Designing a minibinder against shikimate kinase

The target is shikimate kinase from Flavobacteriales, an enzyme of the pathway that supplies aromatic amino acids. The site is a mostly helical surface, with nearby strands and loops, that mixes hydrophobic and charged side chains.

Target sequence: MILKKIIVLIGYMGCGKTTVGEKLSTKCRLPFLDLDNEIIKNEKKSIEKIFELEGEIYFRKIEYQVLVNSIKNSDNSIISLGGGTPCYYNSMDLLNKYDYIHTVYLKTSPDVLVNRLFEERTERPMIKTIKSQKSLKDFINKHLFERSIYYHKAKSIIKTDNKSPDKIVNEIRKIILA

Starting minibinder, 71 residues: GFRRKLEATHREAREDFKEHARALGYSGERLEAAVREFDAEFHAHMKKELRWHREYRRARGLSPDDDDDDQ

The predicted pose of the binder on its target:
């Protein structure tokens, strides 16, 4: 491979970006970066604390700055984004402009997302107080109504429903090596 | 080719968007207006992607017109 390659995983929370990213990293022998962890390192605070102390406008500004720096400073790598990262500051244009950056949308249906996230909702501040799967599905559909346009700007889209992480990783490898 | 891939993605994205909107109670003119706005934004995205694709091909000594290339 003569040219630098950065694989960027995007999708809604619960779509499996971290699991897929770690497995892809192992199979491709590329470092894996989780953008939320890079933000935490830069700010020396959890994402939740940043929101509480500084607010969302500040968080989105720092998120974009960390994204730009990560792309600039990374060699061949795999980067997973937060679920909101694609939706701000024309981040998808930044990512898609360069032929060495390959964006991949891990598309998971609302039904699958509900099943995954309902069991884990106490761990996620945004959905922690949601009491029923129906209310969670309504919340997810409202979010995806606002966000899905950004996710569909990805260069590749992989449907994840009923697929193992290994199968998803193999699909990504086929698309990138094609 | 590349243009046909973007057009297929647009159609799929629009149907997903409509499903989310319907789940929120959108119908009739409200749904049609939302879809028009979605389509306008996706068309702007497609124009950028086509321009970047032509620039990429030109930089590599390839034909800039590949709309009818094999998949």
């Amino acid at each position: 491979m003569i040219l630098k390659k950065i694989i960027v995983l995007i999708g809604y929370m619960g779509c499996g970006k971290t699991t897929v990213g770690e497995k892809l990293s192992t199979k491709c022998r590329l470092p894996f970066l989780d953008l939320d962890n890079e933000i935490i390192k830069n700010e020396k605070k959890s994402i939740e604390k940043i929101f509480e102390l500084e607010g969302e406008i500040y968080f989105r500004k720092i998120e974009y700055q960390v994204l730009v720096n990560s792309i600039k400073n990374s060699d061949n790598s795999i980067i997973s984004l937060g679920g909101g990262t694609p939706c701000y500051y024309n981040s998808m244009d930044l990512l898609n402009k360069y032929d060495y950056i390959h964006t991949v949308y891990l598309k998971t249906s609302p039904d699958v997302l509900v099943n995954r996230l309902f069991e884990e909702r106490t761990e996620r501040p945004m959905i922690k107080t949601i009491k029923s799967q129906k209310s969670l599905k309504d919340f997810i559909n409202k979010h995806l109504f606002e966000r899905s346009i950004y996710y569909h700007k990805a260069k590749s889209i992989i449907k994840t429903d009923n697929k193992s992480p290994d199968k998803i990783v193999n699909e990504i490898r086929k698309i990138i090596l094609a | 080719g590349f243009r046909r891939k973007l057009e297929a993605t647009h159609r799929e994205a629009r149907e997903d968007f409509k499903e989310h909107a319907r789940a929120l109670g959108y119908s009739g003119e409200r749904l049609e207006a939302a879809v028009r706005e979605f389509d306008a934004e996706f068309h702007a995205h497609m124009k950028k992607e086509l321009r970047w694709h032509r620039e990429y091909r030109r930089a590599r000594g390839l034909s800039p017109d590949d709309d009818d290339d094999d998949q």

The binder's first helix lies against target residues including Lys107, Phe145 and His152. Its second helix runs past the target's Ile149 and Lys153 toward the stretch from Asp93 to Asp99. All structures and binding outcomes here are computer predictions, not measurements. Each trial is compared with the current lead, which at first is the starting design.

Q: Trial 1 combines L24S, E41I and H45E. The binder's Leu24 rests against target Lys142 and Phe145, its Glu41 touches target Ile149 and forms a salt bridge with Lys153, and its His45 lies against that same lysine. Is this variant a predicted gain, loss or neutral change in binding?

A: A large loss. The binder can no longer be placed reliably on the target, so its new contacts are unknown. Giving up a hydrophobic contact and a salt bridge could both be costly, but this trial cannot separate the mutations.

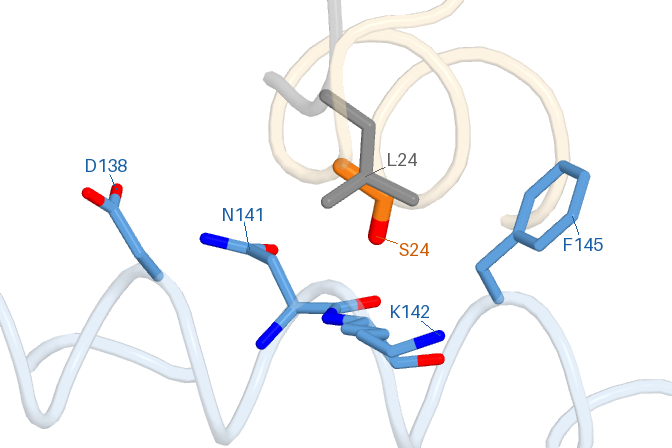
L24S, with the variant overlaid on the earlier pose, showing the old side chain in gray, the new one in orange, and target Asp138, Asn141, Lys142 and Phe145 in blue. Here and below, any dashes link polar atoms that lie close in one sampled model; a bond that most other predictions lack is treated as absent in the text.

Q: Trial 2 makes H45D alone, replacing the histidine that lies against target Lys153. If the current lead acquires it, which way is binding expected to move?

A: Sharply downward, most likely. Again no dependable bound arrangement emerges. An acid near a lysine might look attractive, yet both variants with an acid here fare badly. One inference is that the position needs histidine's packing or tolerates negative charge poorly. The starting design remains the current lead.

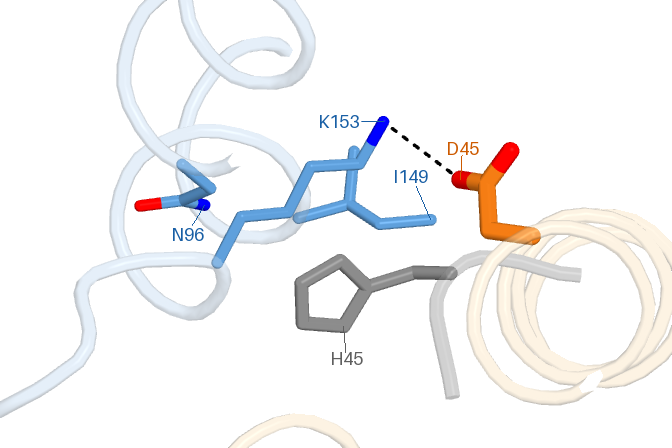
H45D beside target Asn96, Ile149 and Lys153.

Q: Trial 3 makes Y56F in the binder's second helix, where Tyr56 touches target Asp99. What does this do to the predicted strength of the complex?

A: It strengthens it, and the variant becomes the current lead. Phe56 lies against target Lys97 and Tyr98 as well as Asp99. The mutation removes only a hydroxyl group, so the shorter side chain may settle more easily against this loop.

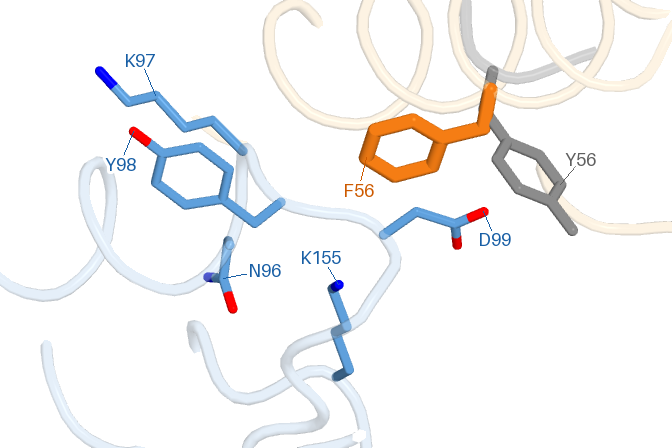
Y56F beside target Lys97, Tyr98 and Asp99.

Q: Trial 4 makes F56M, putting a flexible side chain in place of the ring that touches target Lys97, Tyr98 and Asp99. Should it go into an affinity-maturation round?

A: Optional; predicted binding seems unaffected. Of those partners Met56 keeps only Asp99, and elsewhere binder Glu12 loses its salt bridge to target Lys107. The earlier gain may therefore owe more to removing tyrosine's hydroxyl than to phenylalanine's added contacts. The current lead keeps Phe56.

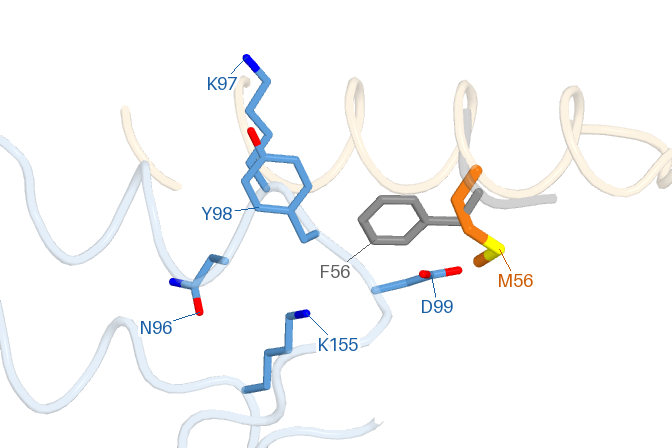
F56M near target Lys97, Tyr98 and Asp99.

Q: Trial 5 makes H20Y in the binder's first helix. His20 sits against target Pro110, Leu144 and Phe145 and hydrogen-bonds to Asn141. Would you label the modelled effect on binding gain, loss or neutral?

A: Gain, and H20Y is carried forward. Tyr20 gives up the hydrogen bond but keeps the hydrophobic contacts and also reaches target Ser148. The larger ring probably fills this mostly nonpolar patch well enough to outweigh the lost bond.

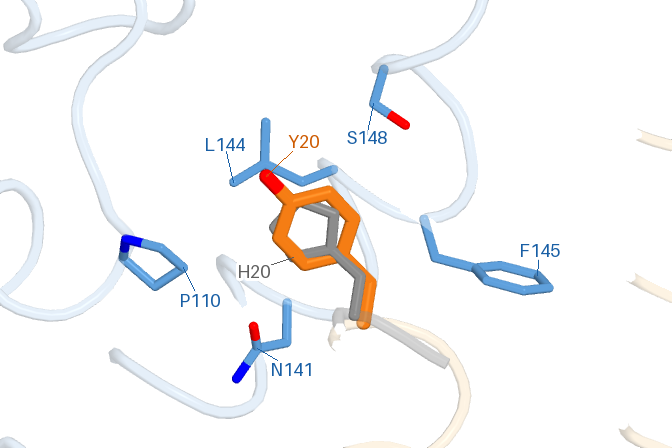
H20Y among target Pro110, Asn141, Leu144, Phe145 and Ser148.

Q: Trial 6 combines A21G, L24I and E49M. Binder Ala21 touches target Phe145, binder Leu24 touches target Lys142 and Phe145, and binder Glu49 hydrogen-bonds to target Asn96. If the current lead acquires all three, where does predicted binding go?

A: Upward, most likely, and all three join the current lead. Gly21 only grazes Phe145, Ile24 keeps leucine's partners and adds target Asn141, and Met49 rests against Asn96 without the hydrogen bond. A branched side chain may fit better at position 24, and methionine may be easier to shield from water than glutamate, but no single mutation can be credited.

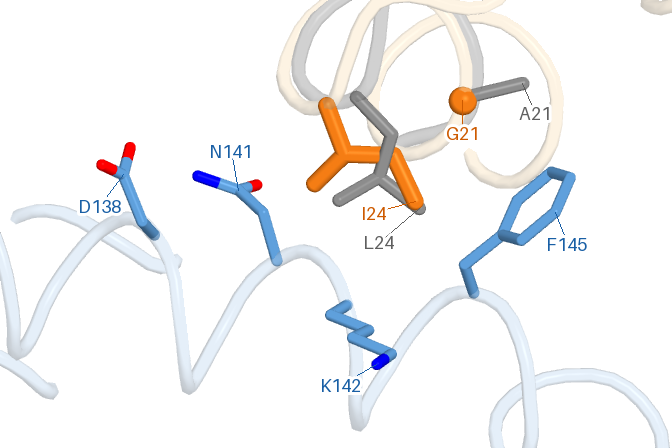
L24I and A21G beside target Asp138, Asn141, Lys142 and Phe145.

Q: Trial 7 makes R60N. In the current lead, Arg60 of the second helix forms a salt bridge with target Asp99. What does the mutation do to the computed strength of the complex?

A: Nothing notable, so Arg60 stays. Asn60 makes no lasting contact with the target. Binder Phe56 also slips away from target Lys97 and Tyr98, while binder Met49 picks up target Lys155. The salt bridge seems to add little, as is common for charge pairs exposed to water.

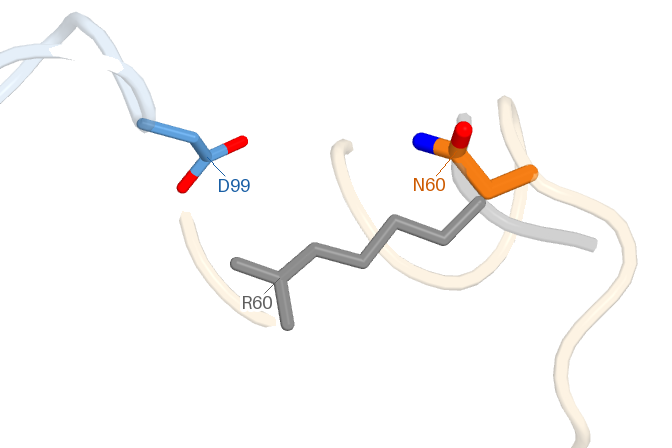
R60N near target Asp99.

Q: Trial 8 makes F42W, enlarging a second-helix ring that rests on target Ile149 and His152. Does it belong in an affinity-maturation round?

A: Optional; binding is predicted to stay about the same. Trp42 touches His152 but no longer Ile149, so the extra bulk apparently brings no better fit. The current lead keeps Phe42.

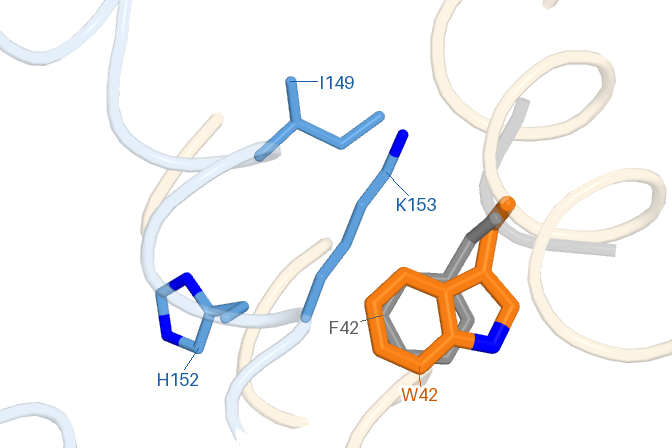
F42W beside target Ile149, His152 and Lys153.

Q: Trial 9 makes F56H, placing a polar ring where phenylalanine meets target Lys97, Tyr98 and Asp99. Is the expected change in binding a gain, a loss or neutral?

A: Neutral, and the mutation is not kept. His56 hydrogen-bonds to the backbone of Lys97 and still touches Asp99, while binder Arg60 loses its salt bridge to that aspartate. This part of the target seems to accept polar as well as nonpolar partners.

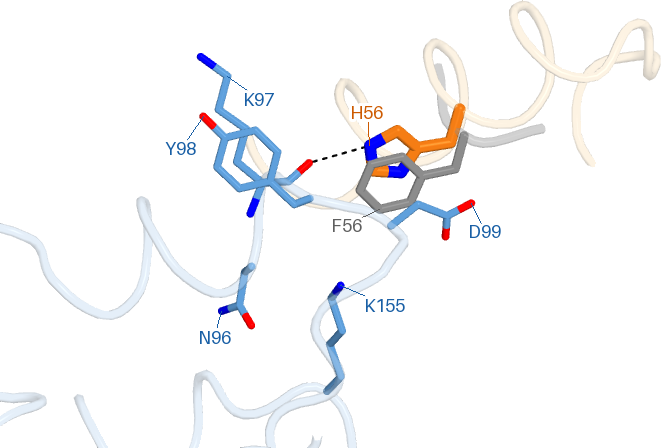
F56H near target Asn96, Lys97, Tyr98 and Asp99.

Q: Trial 10 makes F56L, offering target Lys97, Tyr98 and Asp99 an aliphatic side chain in place of the ring they touch. Supposing the current lead acquires it, which way does modelled binding move?

A: Probably nowhere; it stays flat, and Phe56 is retained. Leu56 contacts only Asp99. Methionine, histidine and leucine have each matched phenylalanine, which fits the idea that tyrosine's hydroxyl is a hindrance here and that a ring is unnecessary.

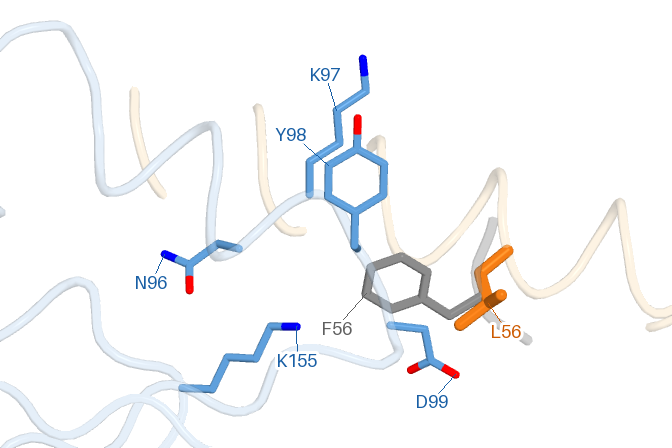
F56L beside target Lys97, Tyr98 and Asp99.

Q: Trial 11 makes E12Q, removing a charge from the binder's first helix. In the current lead, Glu12 forms a salt bridge with target Lys159. How does this affect the predicted strength of the complex?

A: It does nothing notable. Gln12 loses the salt bridge and merely brushes target Lys107, suggesting that this charge pair also contributes little. The current lead is unchanged.

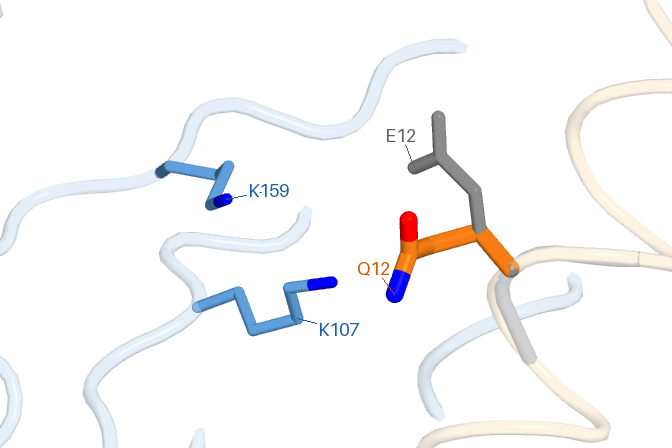
E12Q near target Lys107 and Lys159.

Q: Trial 12 makes E41Q. Binder Glu41 lies against target Ile149 and pairs with the charge of Lys153. Should the mutation go forward into affinity maturation?

A: Optional; computed binding seems unaffected, and Glu41 stays. Gln41 keeps the Ile149 contact without the salt bridge, probably because its shape is so similar to glutamate's. Losing that bridge alone is thus unlikely to explain trial 1.

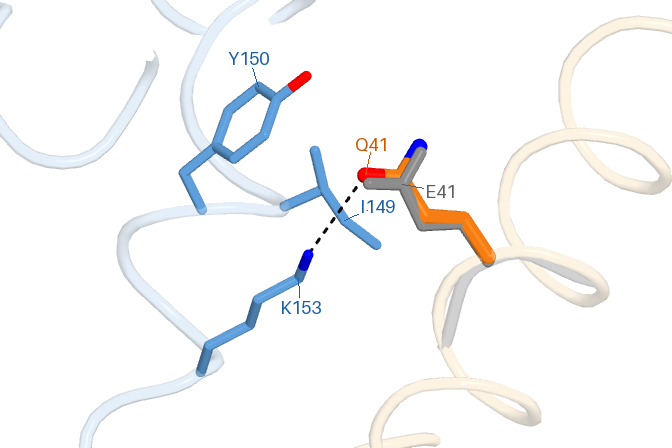
E41Q beside target Ile149, Tyr150 and Lys153.

Q: Trial 13 makes F17H in the first helix, where binder Phe17 leans on target Phe145. Which label fits its predicted binding: gain, loss or neutral?

A: Neutral, so Phe17 remains. His17 still touches Phe145 and adds a hydrogen bond to its backbone, and binder Ala34 also comes into contact with that residue. These additions may offset the cost of putting a more polar ring against a hydrophobic one.

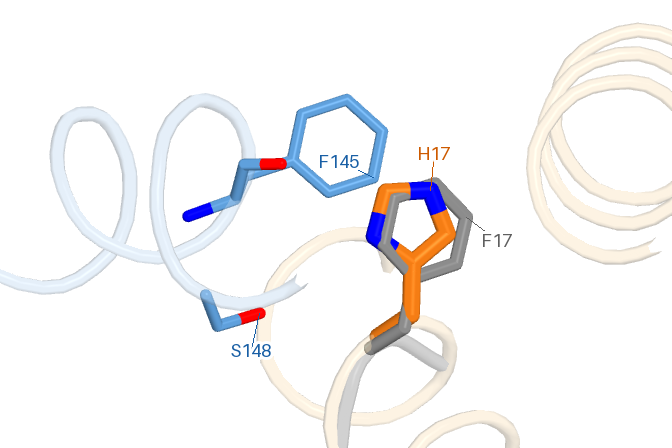
F17H beside target Phe145 and Ser148.

Q: Trial 14 makes K48R. Binder Lys48 lies against target Asp93 and forms a salt bridge with it. If the current lead takes on arginine, in which direction is binding expected to shift?

A: Probably in neither, and Lys48 is kept. Arg48 preserves the interactions with Asp93 but brings its positive charge near target Lys153. Elsewhere, binder Glu12 regains its salt bridge to target Lys107, and binder Phe42 loses target Ile149. Either basic side chain appears to serve.

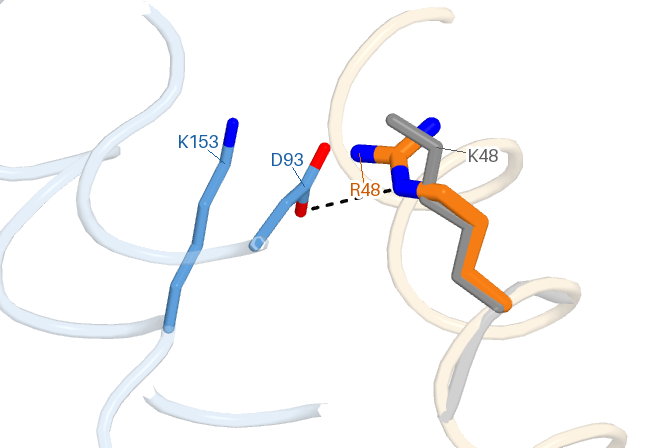
K48R near target Asp93 and Lys153.

Q: Trial 15 combines E12A, A13E and F56H. Binder Glu12 pairs with target Lys159, binder Ala13 sits against target His152, and binder Phe56 touches target Lys97, Tyr98 and Asp99. What does the set do to the modelled strength of the complex?

A: It weakens it, and none of the mutations is kept. Ala12 has no stable partner. Glu13 touches target Lys107, His152 and Ile157 and forms a salt bridge with Lys107. His56 hydrogen-bonds to the Lys97 backbone and touches Tyr98 and Asp99.

Other contacts shift too. Binder Asp16 loses its hydrogen bond and packing with target His152 and leans on Lys107, and binder Phe42 leaves target Ile149. Binder Phe38 and Met49 pick up target His152 and Lys155, respectively. Since F56H and E12Q are each neutral alone, crowding around His152 by Glu13 is a plausible cause, though A13E is not tested by itself.

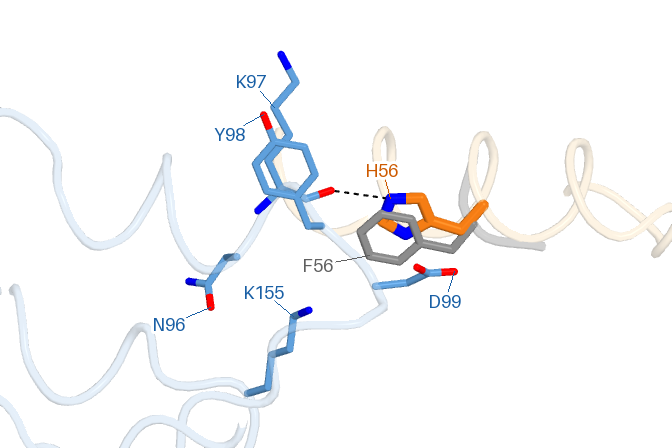
F56H beside target Lys97, Tyr98, Asp99 and Lys155.

The best design overall comes from trial 6 and carries H20Y, A21G, L24I, E49M and Y56F. It is predicted to bind far better than the starting design, and its interface is modelled with confidence.

Final sequence: GFRRKLEATHREAREDFKEYGRAIGYSGERLEAAVREFDAEFHAHMKKMLRWHREFRRARGLSPDDDDDDQ

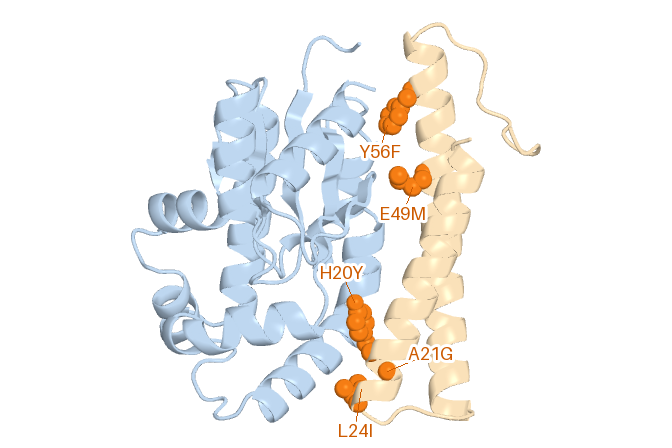
The final complex, with the target in pale blue, the binder in pale orange and the side chains that differ from the start as orange spheres.

The predictions favor a binder that covers the target's hydrophobic patch around Phe145 and Ile149. Binder Phe17, Tyr20, Ile24 and Tyr26 surround the former, and binder Phe38, Glu41 and Phe42 cover the latter. Tyrosine is preferred to histidine at position 20, while positions 17 and 42 each accept another ring. The binder's Gly21, Ile24 and Met49 are favored as a set. Farther along, a basic side chain at position 48 suits target Asp93, binder Trp52 spans target Asp93, Asn96 and Lys97, and position 56 does about equally well with phenylalanine, methionine, leucine or histidine.

The salt bridges from binder positions 12, 41 and 60 each appear dispensable. The predictions favor keeping histidine at position 45 and, more tentatively, a small residue at position 13, leaving binder Asp16 room to meet target His152. They argue against tyrosine at position 56 and, most strongly, an acid at position 45.